The target is the pilus assembly protein PilM from an Acidobacteriota bacterium, or possibly one domain of it. The site combines a helical stretch with neighbouring strands, and the binder is a nanobody.

Target sequence: MSEPASPPMGRLDAVDVGSKKLTVQTEFFSRPTWRIETKIYLGGALKKVYTEDLAATPEPELQRRVDSFHQEKMDEIVSGLRRLSQ

Starting nanobody: EVQLVESGGGLVQPGRSLTLSCAASGFSDGPEIDGWYRQAPGKQRELVAAIMGGITKEADSVKGRFTISRDNAKNSIYLQMNSLRPEDTALYYCARILFSRGRSRTVWGQGTQVTVSS

This is the structural model for those sequences.
């Protein structure tokens, strides 16, 4: 797909886990199709990639969907960390 | 759909080691907490060890003896059990907590028996 006229900006957040950081980085990609990738790092090492297809998403909604997908992953990770520490 | 199959249980003498394996099949679209639980006859099921994203926790009763690990490429979870004691005798279950679309659910394996006896 072609690049949108106003590509959405990504998000980056971190959560401290002991002496390491768990980093959540969300980016928009236009090629080969419009999609979000959220990458999870622990201590700088990539652990997981989550993807959502945005090919059917209207261009004005791209930024909102990037933001909400990022927050969904953040909330899930925080919940998982709380559950692990019980 | 995620499914979990445990293996590696058996009868061993005290002081010996065993490695339990849990083969996971299927995918989730969110974080996963993998764990080993055990249940001895007449007792409640208890957490033995858990792992998420390389972060681990072991129960106090097994700390220093058991180690959980995960091989992401094989979608497999392992429990290394060293210095086994008769009180470690139990049915051991693999479990995965799946987070998807803001919800969570737990999937259980059927269990593998570990018996520690002289």
């Amino acid at each position: 797909m072609s690049e949108p006229a106003s590509p959405p900006m990504g998000r980056l957040d971190a959560v401290d886990v002991g002496s390491k950081k768990l980093t959540v980085q969300t980016e928009f990609f236009s090629r080969p199709t419009w999609r979000i990738e959220t990458k999870i790092y622990l201590g700088g090492a990539l652990k997981k990639v989550y993807t959502e297809d945005l090919a059917a998403t209207p261009e004005p909604e791209l930024q909102r969907r990037v933001d909400s997908f990022h927050q969904e992953k953040m909330d899930e990770i925080v919940s998982g960390l709380r559950r692990l520490s019980q | 759909e995620v499914q979990l199959v445990e293996s590696g249980g058996g009868l061993v003498q005290p002081g010996r080691s065993l490695t339990l394996s849990c083969a996971a099949s299927g995918f989730s679209d969110g974080p996963e907490i993998d764990g080993w639980y055990r249940q001895a006859p007449g007792k409640q099921r208890e957490l033995v060890a858990a792992i998420m994203g390389g972060i681990t926790k072991e129960a106090d009763s097994v700390k220093g003896r058991f180690t959980i690990s995960r091989d992401n490429a094989k979608n497999s979870i392992y429990l290394q059990m060293n210095s086994l004691r008769p009180e470690d005798t139990a049915l051991y279950y693999c479990a995965r907590i799946l987070f998807s679309r803001g919800r969570s659910r737990t999937v259980w394996g059927q269990g593998t028996q570990v018996t520690v006896s002289s």

Every structure and outcome here is a model's prediction, untested by experiment. Residues are numbered sequentially along each chain, not by an antibody scheme. Each nanobody mutant is made from, and compared with, the best version so far, called the working design.

## Arginine at 100

What does S100->R do in CDR3? It is predicted to be deleterious. The serine only grazes target E76, and with arginine the model cannot place the nanobody reliably. So faint a contact does not explain the drop.

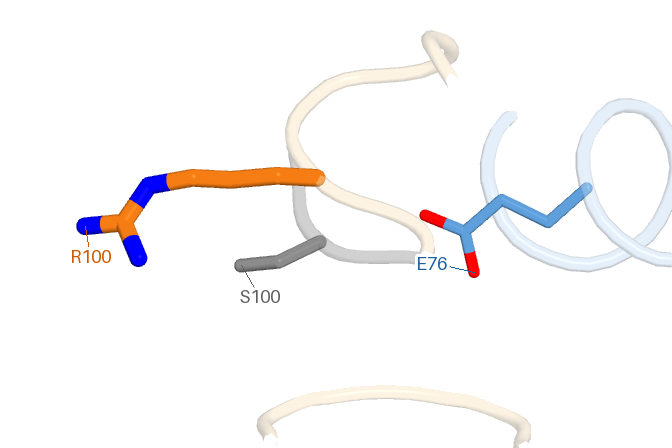
S100->R near target E76, with the old side chain gray, the new one orange and target residues blue. Here and below, any dashes link polar atoms that lie close in one sampled model; only those that persist from model to model count as bonds in the text.

## Isoleucine at 31

Does P31->I in CDR1 help? It scores level with the working design. Isoleucine keeps proline's packing against target E76 and I77, reaches Y50 and makes a backbone hydrogen bond to E76. Binder R101 loses its own bond to E76, which may offset the gains. Proline stays.

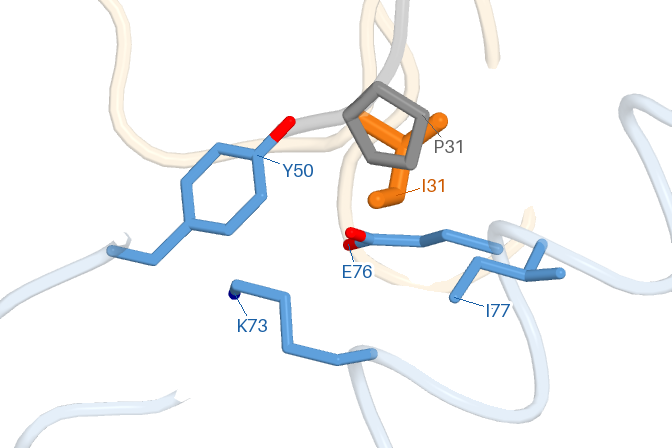
P31->I with target Y50, K73, E76 and I77.

## Arginine at 57

How does K57->R fare in CDR2? The swap is predicted to be neutral and is not kept. Lysine rests against target L84 and hydrogen-bonds to the backbone of Q86. Arginine adds bonds to the L84 and S85 backbones, but at a chain end, where fraying is common, these may be worth little.

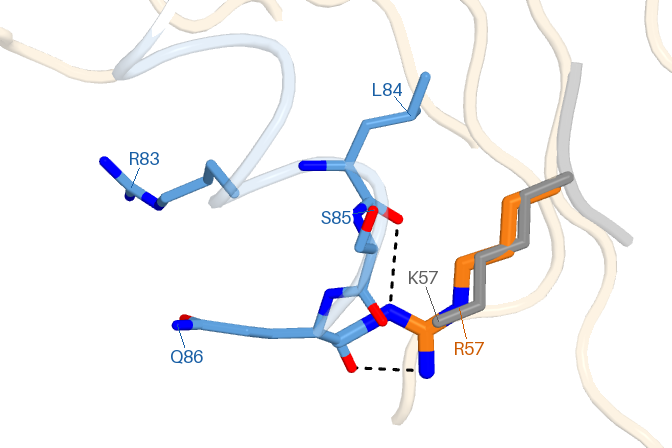
K57->R with target R83, L84, S85 and Q86.

## Serine at 106

Does T106->S in CDR3 matter? The mutant scores about the same, so threonine remains. T106 only brushes target R83, suggesting that its methyl group adds little, though the mutant's pose is too uncertain to interpret.

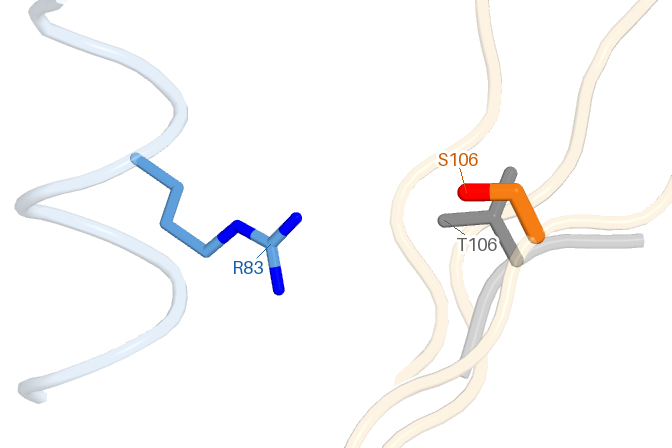
T106->S beside target R83.

## Threonine at 97

What about I97->T, also in CDR3? It is predicted to be neutral, and isoleucine stays. The smaller, polar threonine gives up most of the packing against target R83, while binder M52 gains contact with target I77, perhaps compensating.

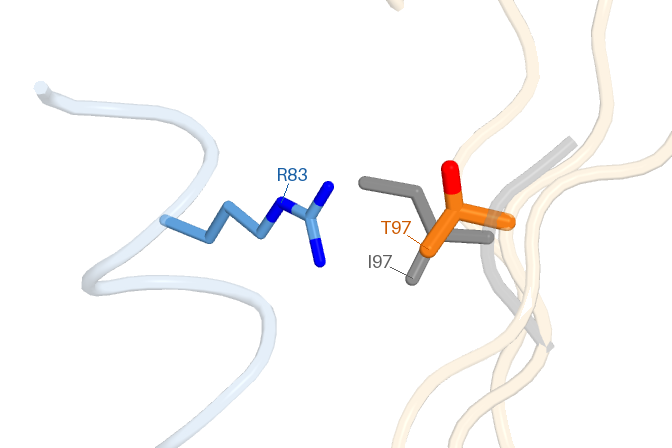
I97->T beside target R83.

## Threonine at 51

What happens with I51->T in CDR2? The mutant scores above the working design and replaces it. Both side chains make only marginal contact with target L84, so the interface offers no explanation.

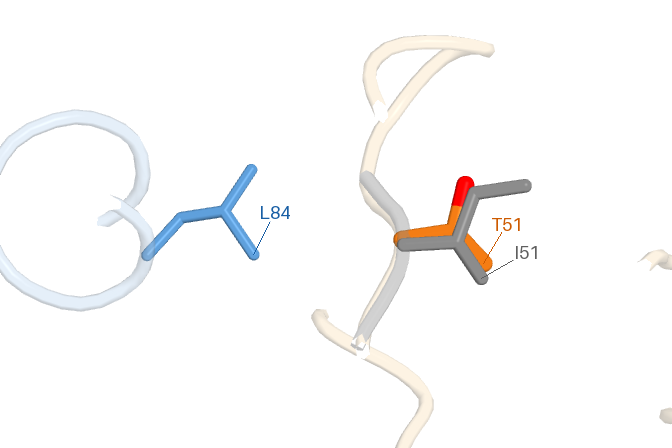
I51->T near target L84.

## Leucine at 52

How does M52->L in CDR2 compare? By the model, it is far less likely to bind. Methionine lies against I77, G80 and L81 on the target helix, whereas leucine leaves the complex without a reliable pose. Both are hydrophobic, so shape probably matters: a flexible, unbranched chain may fit where a forked one cannot.

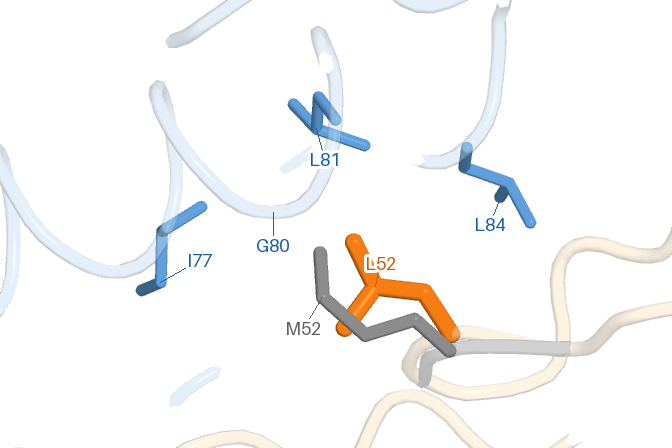
M52->L, laid onto the earlier design's pose, with target I77, G80, L81 and L84.

## Positions 33 and 100

What does I33->V + S100->R do? The pair is predicted to be beneficial, and both mutations are carried forward. In CDR1, valine keeps isoleucine's contact with target G80 but lets go of R83 and L84. Binder R100 and R101 each gain a salt bridge to target E72, although R100 also sits near the like charge of target K73.

The salt bridges may help, but S100->R alone scores below the starting design and I33->V is never tested alone, so neither can take the credit.

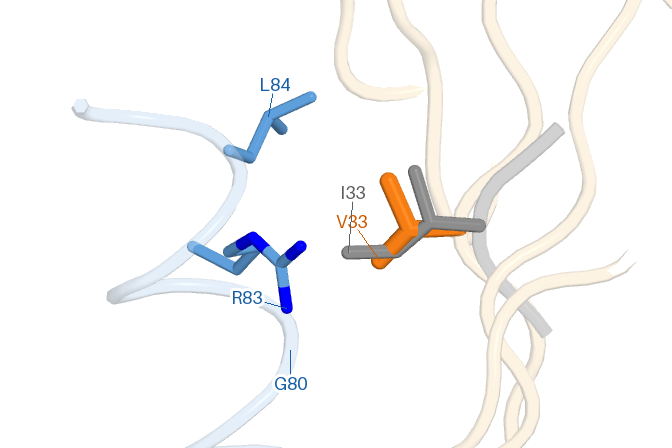
I33->V with target G80, R83 and L84.

## Positions 100 and 101

Where does R100->Y + R101->K land? It scores below the working design. Both salt bridges to target E72 disappear: tyrosine merely skims target E76, while lysine packs against E72 and keeps the backbone bond to E76. Lost charge pairing is a plausible cause, though binder K57 and N72 also lose hydrogen bonds to the target backbone.

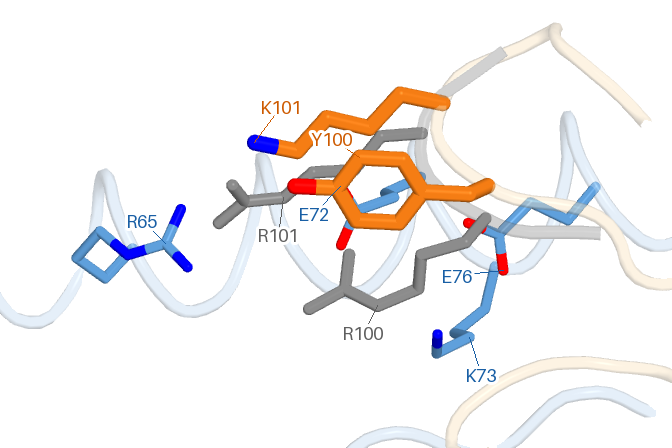
R100->Y + R101->K with target R65, E72, K73 and E76.

## Positions 54 and 104

What is the effect of G54->I + S104->Q? It is predicted to be strongly deleterious. In CDR2, isoleucine packs against target L22, L42 and K47, where glycine makes little contact. In CDR3, glutamine hardly reaches target R83, just like serine.

Meanwhile, binder I55 loses target L22, and binder G30 and N72 lose hydrogen bonds. A branched side chain at 54 may displace its neighbours, but the two mutations are not tested separately.

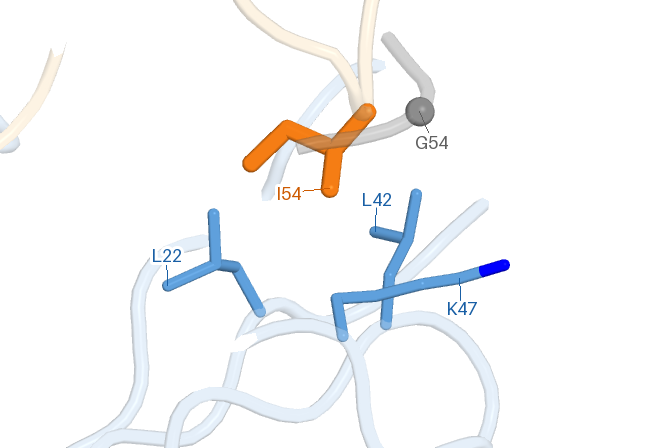
G54->I with target L22, L42 and K47.

## Tyrosine at 99

Does F99->Y suit CDR3? The model rates this mutant less likely to bind. Phenylalanine lies along target E76, S79, G80 and R83. Tyrosine loses R83, and binder R100 loses its salt bridge to target E72, suggesting that the added hydroxyl shifts the ring and its loop.

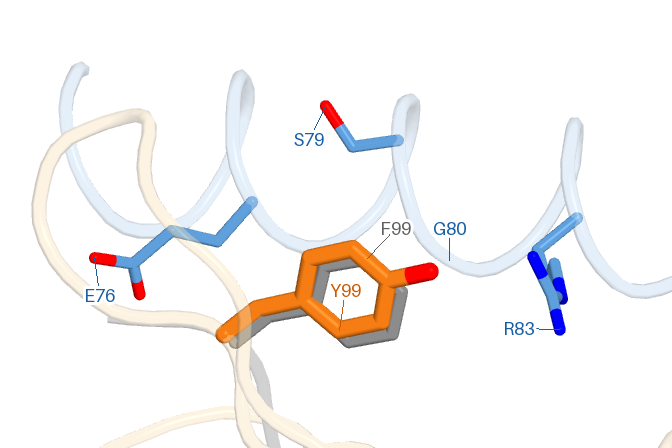
F99->Y with target E76, S79, G80 and R83.

## Aspartate at 30

How does G30->D play out in CDR1? It is predicted to be beneficial and joins the working design. Glycine's backbone hydrogen bond to target Y50 goes, and aspartate scarcely meets that ring. Nearby, binder P31 gains packing against target K73, and binder E32 forms a salt bridge with target K48. Binder R100 loses both its bridge to target E72 and its unfavorable closeness to K73. The benefit may therefore be indirect, arising from how the loops settle.

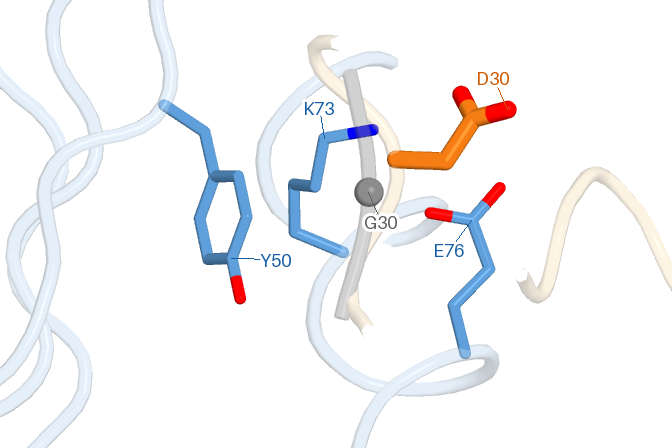
G30->D with target Y50, K73 and E76.

## Glycine at 31

What follows from P31->G? The mutant scores far below the working design. Proline now nestles against target Y50, K73, E76 and I77, and with glycine the model finds no dependable arrangement. Removing the ring probably costs both packing surface and backbone rigidity.

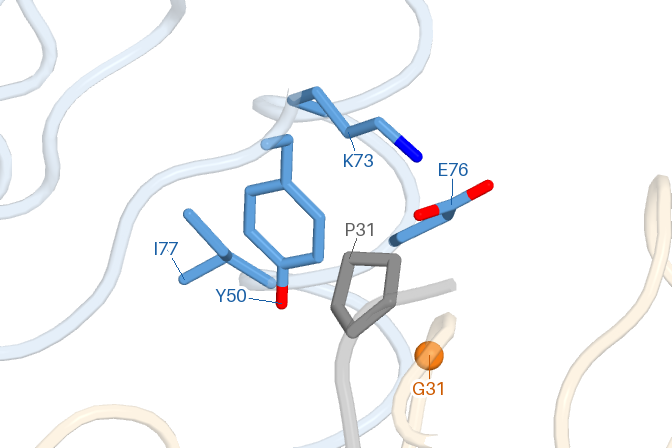
P31->G with target Y50, K73, E76 and I77.

## Positions 54 and 55

What about G54->A + I55->N in CDR2? This pair is much less likely to bind, by the model. Binder I55 fills a hydrophobic patch of target V17, L22, L42 and L84, while G54 lightly touches target L42 and K47. The mutant cannot be placed with confidence. Polar asparagine probably suits that patch poorly, although alanine at 54 could also contribute.

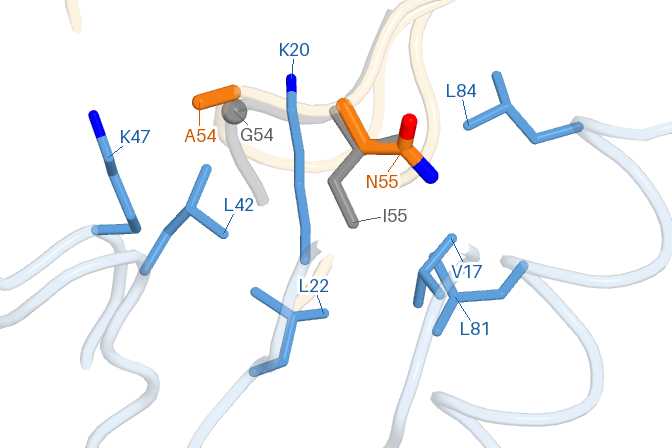
G54->A + I55->N, laid onto the earlier design's pose, with target residues including V17, L22, L42 and L84.

## Isoleucine at 31, revisited

How does P31->I fare in the current working design? Here it is predicted to be strongly deleterious. Isoleucine touches the same target residues as proline, and binder M52 even gains target L84, so contacts do not explain the fall. Since the same mutation is neutral in the starting design, the loop may depend more on proline's rigidity once D30 and V33 are present.

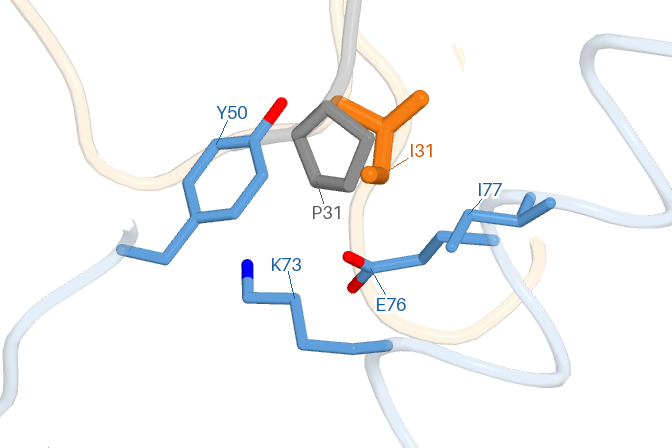
P31->I with target Y50, K73, E76 and I77.

## Phenylalanine at 53

What does G53->F do in CDR2? It scores far above the working design and is kept. Glycine hardly touches the target strands, whereas phenylalanine packs against their L22, I40, K47, K48 and Y50, plus I77 on the helix. The ring appears to fill a hollow lined by nonpolar groups, outweighing the loss of binder E32's salt bridge and binder M52's contact with target I77.

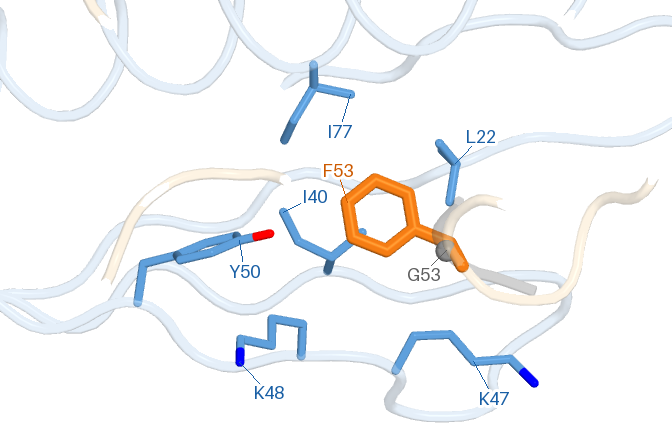
G53->F with target L22, I40, K47, K48, Y50 and I77.

## What this target wants

The best design carries G30->D + I33->V + I51->T + G53->F + S100->R. It scores far above the start, with a confidently predicted interface.

Final sequence: EVQLVESGGGLVQPGRSLTLSCAASGFSDDPEVDGWYRQAPGKQRELVAATMFGITKEADSVKGRFTISRDNAKNSIYLQMNSLRPEDTALYYCARILFRRGRSRTVWGQGTQVTVSS

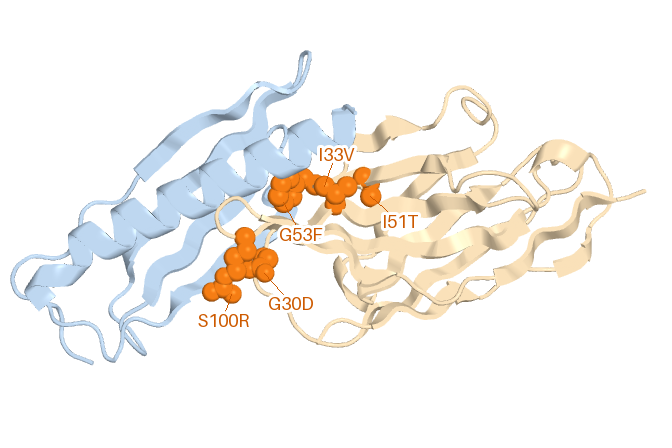
The final complex, with the target pale blue, the binder pale orange and side chains that differ from the start as orange spheres.

The predictions favor a hydrophobic CDR2 spanning the target's strands and helix: an aromatic ring at 53, methionine at 52 against target G80 and L81, and isoleucine at 55 against target V17, L42 and L84. Along the helix, they favor proline at binder position 31, phenylalanine at 99 and a backbone hydrogen bond from R101 to target E76.

Binder D30 and T51 are favored despite little direct contact, and V33 and R100 as a pair. The salt bridges to target E72 and K48 are absent from the final interface, so they seem dispensable. Binder positions 57, 97 and 106 tolerate the swaps tried in the starting design.

The predictions argue against leucine at 52, tyrosine at 99 and glycine or isoleucine at 31 in the final loop. Replacing G54 or making 55 polar also looks risky, though that evidence comes only from paired mutations.